# Refining a minibinder against HPr

The target is an Electrothrix protein from the HPr family of the phosphotransferase system.

Target sequence: MKTVSWESTVTNPNGVHCRVAERLIKVIDEYEATVQIIDRGPPIDCTSILELLSLALVQGSRVRFTAQGLDAEQVVAAVEQVLSEPEPSEPEPHQNSPAQIQVQPEALKE

Starting design, an 82-residue minibinder: NPMYNFITYLVVLKVKRVLAKLPPTEESFDIFDGEFEKISDEAIELMRKLGMDDLIGDMKEDLDVLKRSVRGMIRKRIKAAQ

The two are predicted to dock like this:
Amino acid sequence: MKTVSWESTVTNPNGVHCRVAERLIKVIDEYEATVQIIDRGPPIDCTSILELLSLALVQGSRVRFTAQGLDAEQVVAAVEQVLSEPEPSEPEPHQNSPAQIQVQPEALKE
Amino acid sequence: NPMYNFITYLVVLKVKRVLAKLPPTEESFDIFDGEFEKISDEAIELMRKLGMDDLIGDMKEDLDVLKRSVRGMIRKRIKAAQ
């Protein structure tokens, strides 16, 4: 039985939202390992979408994980991949966002 | 997007409240589905009021994921009660 601990940074632009949380749970489930997040309080099992989402992890959040089990070392790379995957429907916004209604139209220049 | 995450968090809190009141019976699926529809509609409407229309598609996908996951929790509670 192996135990590993590591720290990751959430690079997903919209953080750990429902699709990311579900993917994390499903990916971890493919391994013989128990993965927990250590985030300011008691350890959070990566088996409950409600608990993961309650952490409100945004882009740039530093997250400490522990993994225990036969696949503890292997699950590290899988977790890192999920936390760095871009969302399929996420566009690359230019300077045009709803909060910038006073933004000048200079962004149309080519 | 911090507002997207905040809206998700509000949905999670409301879902937790609903789930805490549900008995471990088959009727809880219909009750949850009805409550979740209300919660989802409120979240989408809030996004419209905040000018987040370009993210509504993403939120709908996320809410569908959340609904399926919580229904799985309900199923597990029912099996545990048998």

All structures and outcomes here are computed predictions, not measurements, and real binding may differ.

The binder rests on the target through helices 1 and 3. Its V12, V15, V70 and M73 gather around target L50, while its L66 and S69 lie against target I49. Binder D58, E61 and D62 form salt bridges with target R19, and binder K16 and R68 pair with target E51 and E22, respectively.

Each round edits the best design so far, called the parent sequence. Edits always refer to binder residues.

## Round 1

Y4A, D62M and R68M give a design far inferior by the score. In the parent sequence, D62 hydrogen-bonds to target H17 and the R19 backbone, besides pairing with R19's charge. Methionine cannot replace those bonds, but the variant has no reliable placement, so the cause is uncertain.

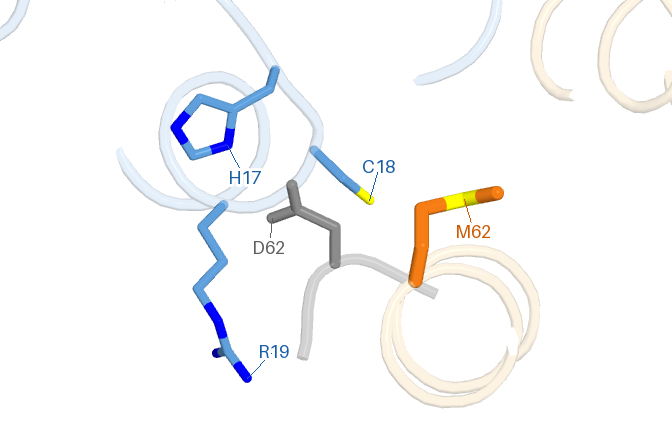
D62M beside target H17, C18 and R19, with the old side chain gray, the new one orange and target residues blue. Only one of the repeated predictions is pictured each time, with dashes for its possible hydrogen bonds; a bond that most other predictions lack is treated as absent in the text.

## Round 2

With D58Q and D62N, the modelled interaction gets weaker. Both neutral amides give up salt bridges to target R19, and the binder shifts, leaving its N62 against target C18 and Q100. Losing negative charge probably loosens the hold on the arginine.

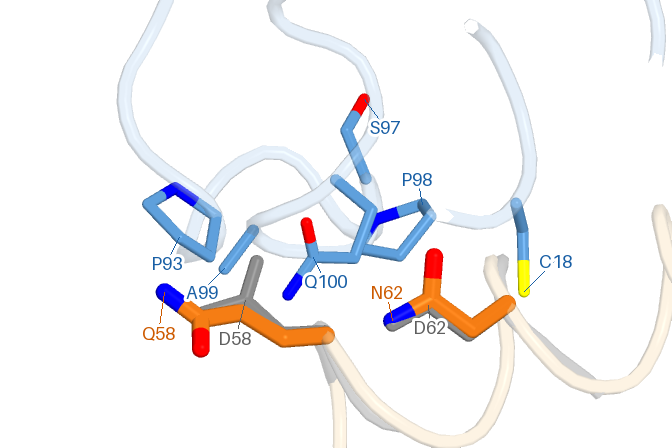
D62N and D58Q near target C18, S97 and Q100, with the old binder laid onto the new pose.

## Round 3

D62Q and S69K weaken the modelled interaction greatly, and no dependable pose emerges. Glutamine removes the charge facing target R19, while lysine brings a long, charged chain where serine touched target I49. Either could contribute.

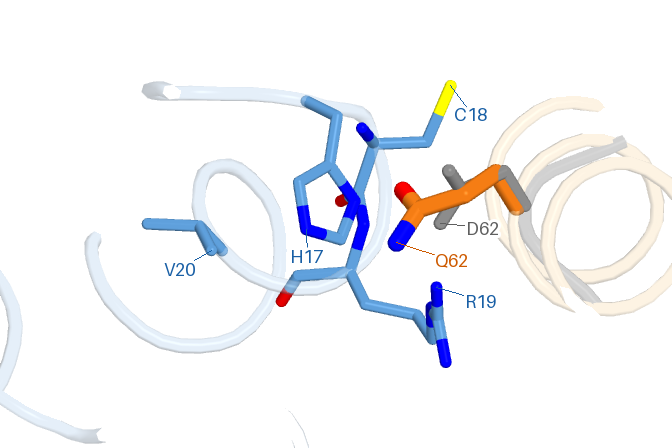
D62Q overlaid on the earlier pose, near target H17, C18 and R19.

## Round 4

The combination Y9F, K16V and D62N is far inferior by the score. Its contacts cannot be read with confidence, but it lacks the charges that paired with target E51 and R19, which may unsettle both binding helices at once.

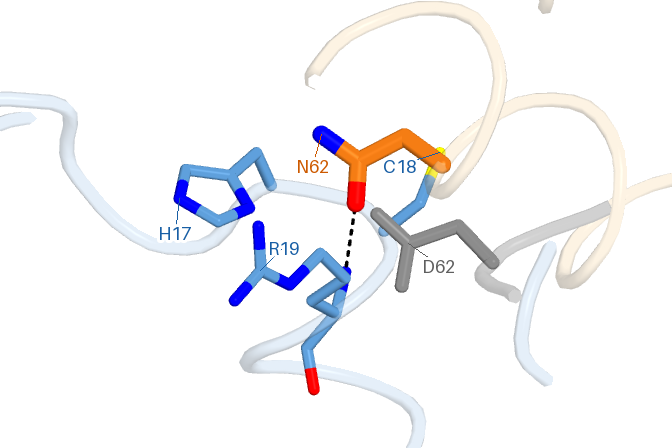
D62N with target H17, C18 and R19.

## Round 5

After N5A, T25I and L55N, the modelled interaction gets much stronger. Binder N5 leaned on target V58, whereas A5 only grazes it and target N14. Binder N1 gains a backbone hydrogen bond to target P13, and binder Y4 and L66 now meet target N14 and C18, respectively.

The smaller alanine may let helix 1 settle, although no edit is tested alone. Binder I25 makes no lasting contact, and N55 only brushes target N14. All three edits enter the parent sequence.

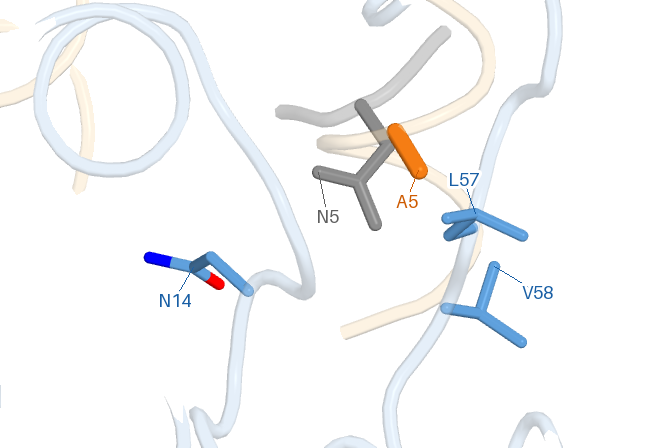
N5A beside target N14, L57 and V58.

## Round 6

V65F and L66R leave the design far inferior by the score, with its placement unresolved. The old side chains both touch target C18, and the leucine also meets target I49. Extra bulk or a partly buried charge probably fits this patch poorly.

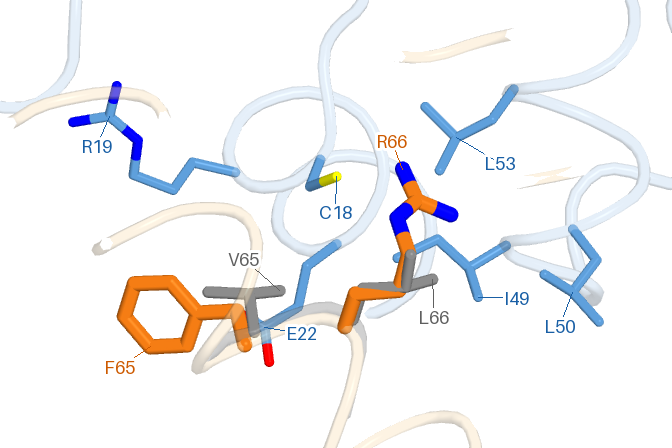
L66R and V65F overlaid on the earlier pose, near target C18, E22 and I49.

## Round 7

A5N, L66I and S69W make the modelled interaction much weaker. Binder W69 adds contacts with target E22 and I25, I66 trades target I49 for L53, and the restored asparagine hydrogen-bonds to the backbone of target N14. However, the binder shifts, and its N1 and Y4 lose their hold on the target loop. Local gains apparently cannot repay that loss.

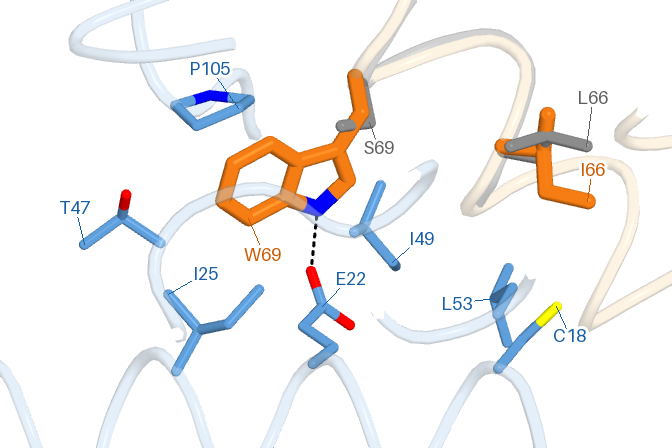
S69W and L66I near target C18, E22, I25 and I49, with the old binder laid onto the new pose.

## Round 8

With P2E, D58V and L66E, the design is far inferior by the score and finds no convincing pose. Valine cannot form the salt bridge to target R19, and E66 brings a charge where leucine covered target C18 and I49. Both are plausible costs.

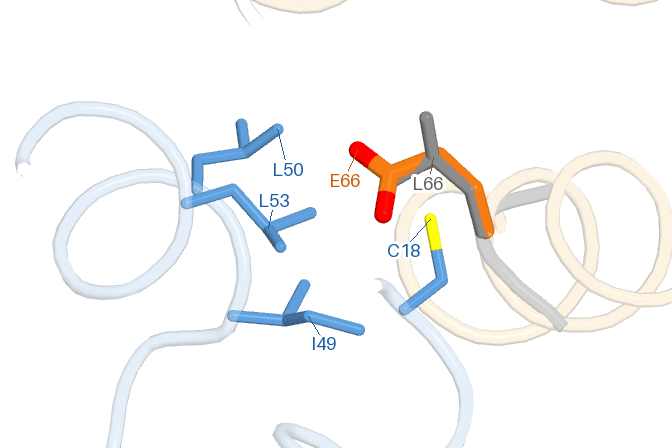
L66E overlaid on the earlier pose, near target C18, I49, L50 and L53.

## Round 9

Y9D, D58H and E61M sharply weaken the modelled interaction. Binder D9 loses the tyrosine's contacts with target S54 and A56, and the other edits remove salt bridges to target R19. The binder also moves, breaking contacts made by its N1 and Y4, so the damage may have several sources.

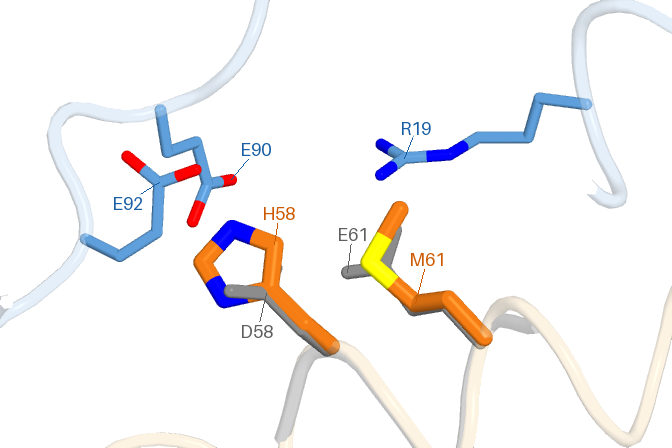
D58H and E61M near target R19, E90 and E92, with the old binder laid onto the new pose.

## Round 10

V12S, K16R and R68T leave the score about level. Binder S12 still touches target L53, R16 preserves the salt bridge to target E51, and T68 drops the one to target E22. That last pairing seems dispensable, though a new contact between binder T8 and target H17 may compensate. The parent sequence stays.

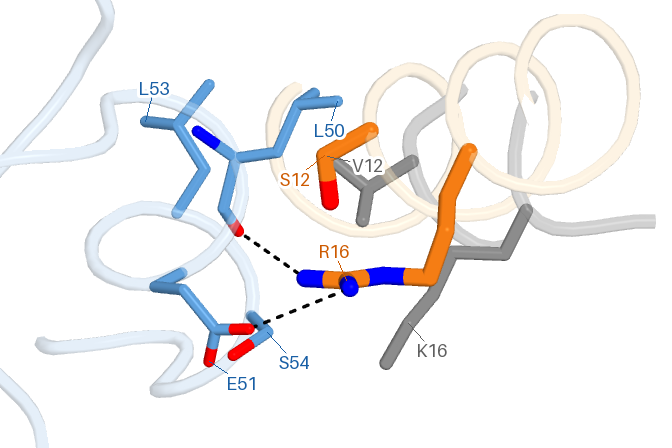
K16R and V12S with target L50, E51, L53 and S54.

## Round 11

Under Y9L, D53E and E61K, the modelled interaction is essentially unchanged. The pose shifts, but binder L9 keeps contact with target S54, and E53 stays off the interface. Binder K61 replaces an attraction to target R19 with a like charge, suggesting that an acid is optional here. These edits are not kept.

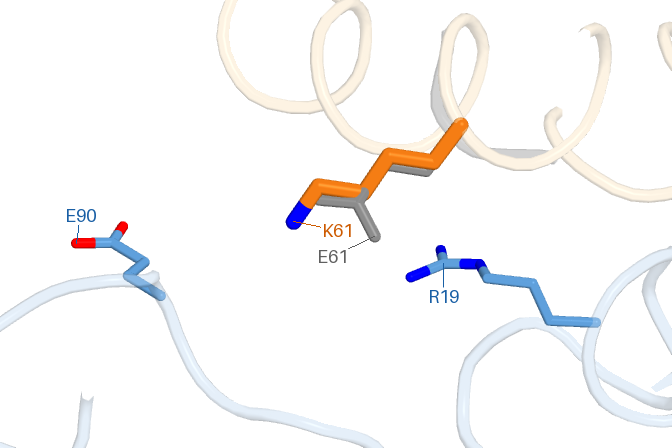
E61K near target R19 and E90.

## Round 12

The pair N1T and D62N is far inferior by the score. Binder T1 retains the backbone bond to target P13, and N62 keeps the hydrogen bonds to target H17 and R19. The salt bridge goes, however, and the pose shifts, taking binder Y4 off target N14. This suggests that the charge of D62 matters beyond its shape and hydrogen bonding.

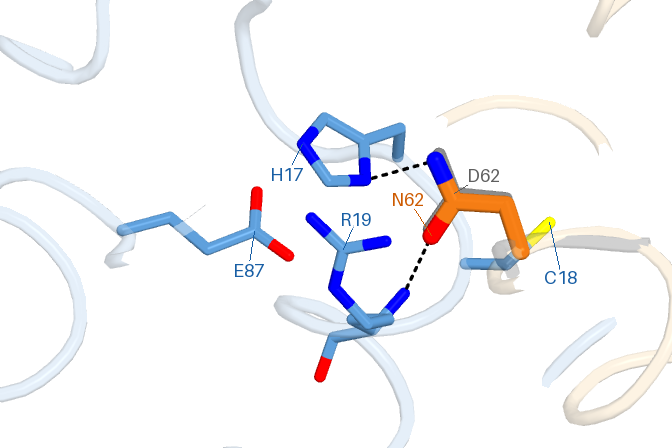
D62N among target H17, C18, R19 and E87.

## Round 13

A5I and D64R yield a design superior by the score. Where alanine hardly reached the target, isoleucine nestles against target N14, G15, H17, A56 and V58. Binder R64 has no stable contact, so filling this space between loops is the likelier cause. The gain comes even though binder E61 loses its salt bridge to target R19. Both edits join the parent sequence.

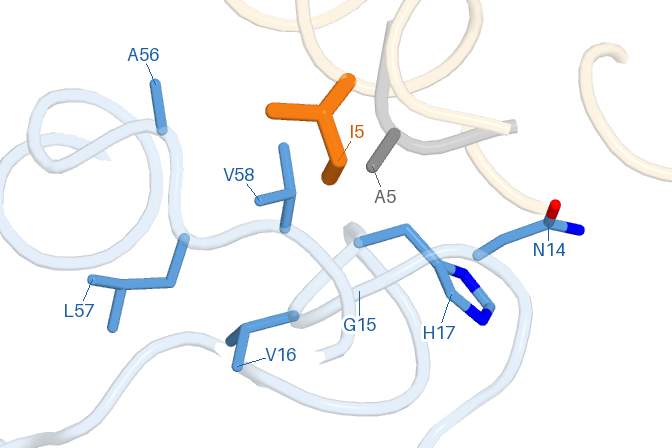
A5I with target N14, G15, H17, A56 and V58.

## Round 14

With D62K and R68K, the modelled interaction gets much weaker, and the binder cannot be placed reliably. R68K conserves charge, whereas D62K reverses it opposite target R19, making repulsion there the more plausible explanation.

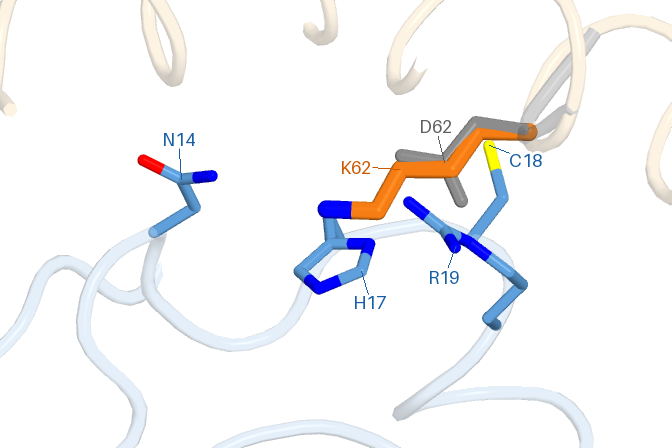
D62K overlaid on the earlier pose, near target H17, C18 and R19.

## Round 15

L66R and R68V produce a variant far inferior by the score, without a trustworthy pose. Round 10 tolerated the loss of binder R68, so suspicion falls on the arginine replacing leucine against target C18 and I49.

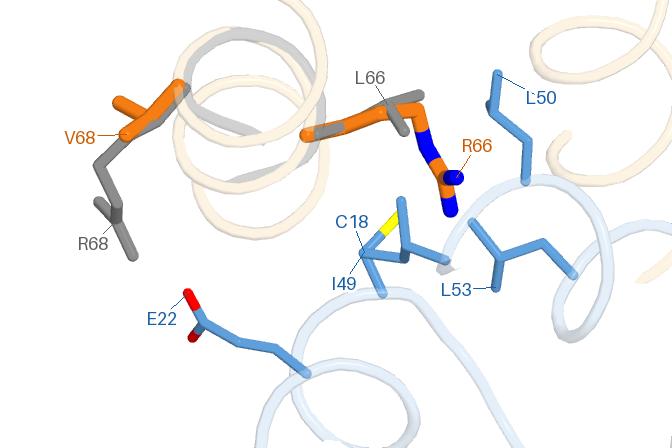
L66R and R68V overlaid on the earlier pose, near target C18, E22 and I49.

## Round 16

Following V12R and V15A, the modelled interaction is far weaker. Both valines touched target L50. Binder R12 instead hydrogen-bonds to its backbone, and A15 no longer reaches it. Binder V70 also loses that leucine, and K16 loses its bonds to target E51 and S54. The edits appear to break up a hydrophobic cluster and its polar rim.

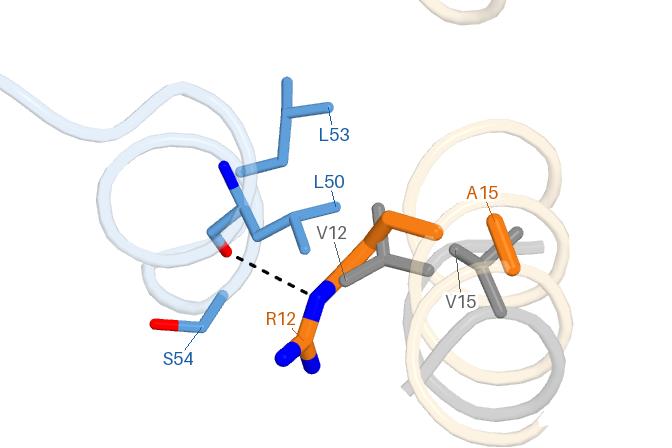
V12R and V15A beside target L50, L53 and S54.

## Round 17

F6H and M73I make little difference to the score. Binder position 6 has no steady contact either way, and I73 touches target L50 as methionine did, although binder V12 slips off it. Neither edit is carried forward.

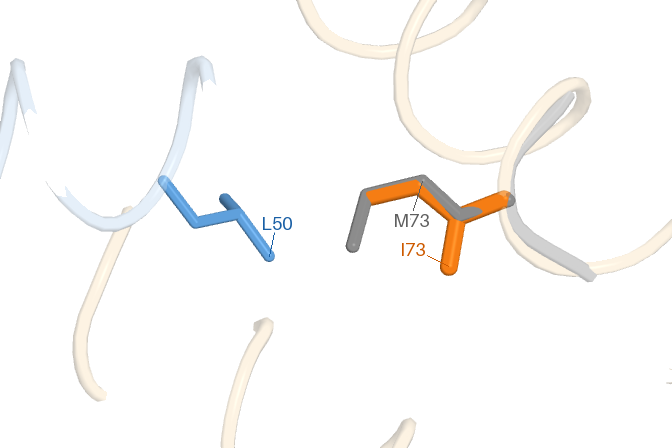
M73I next to target L50.

## The resulting design

The best design comes from round 13. It carries N5I, T25I, L55N and D64R, is far superior to the start by the score, and has a confidently predicted interface.

Final sequence: NPMYIFITYLVVLKVKRVLAKLPPIEESFDIFDGEFEKISDEAIELMRKLGMDDNIGDMKEDLRVLKRSVRGMIRKRIKAAQ

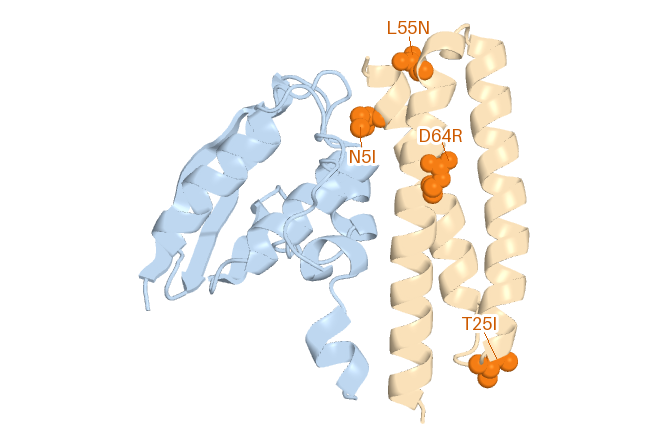
The final complex, with the target pale blue, the binder pale orange and side chains that differ from the start as orange spheres.

## What this target wants from a binder

The predictions favor aspartate at binder position 62, where it combines hydrogen bonds to target H17 and R19 with a salt bridge. Every variant replacing it fares worse, even with asparagine, though each also carries other edits.

They also favor nonpolar side chains: isoleucine at binder position 5 between target N14 and V58, leucine at 66 against target C18 and I49, and a cluster from positions 12, 15, 70 and 73 around target L50. Beside that cluster, either lysine or arginine at binder position 16 can pair with target E51.

Binder positions 61 and 68 look more permissive, and leucine at 9, serine at 12 and isoleucine at 73 are tolerated in the combinations tried. The predictions argue against neutralizing or reversing binder D62, placing a charge at 66, disrupting the cluster around target L50, or adding contacts at the price of pulling the start of helix 1 off the target loop.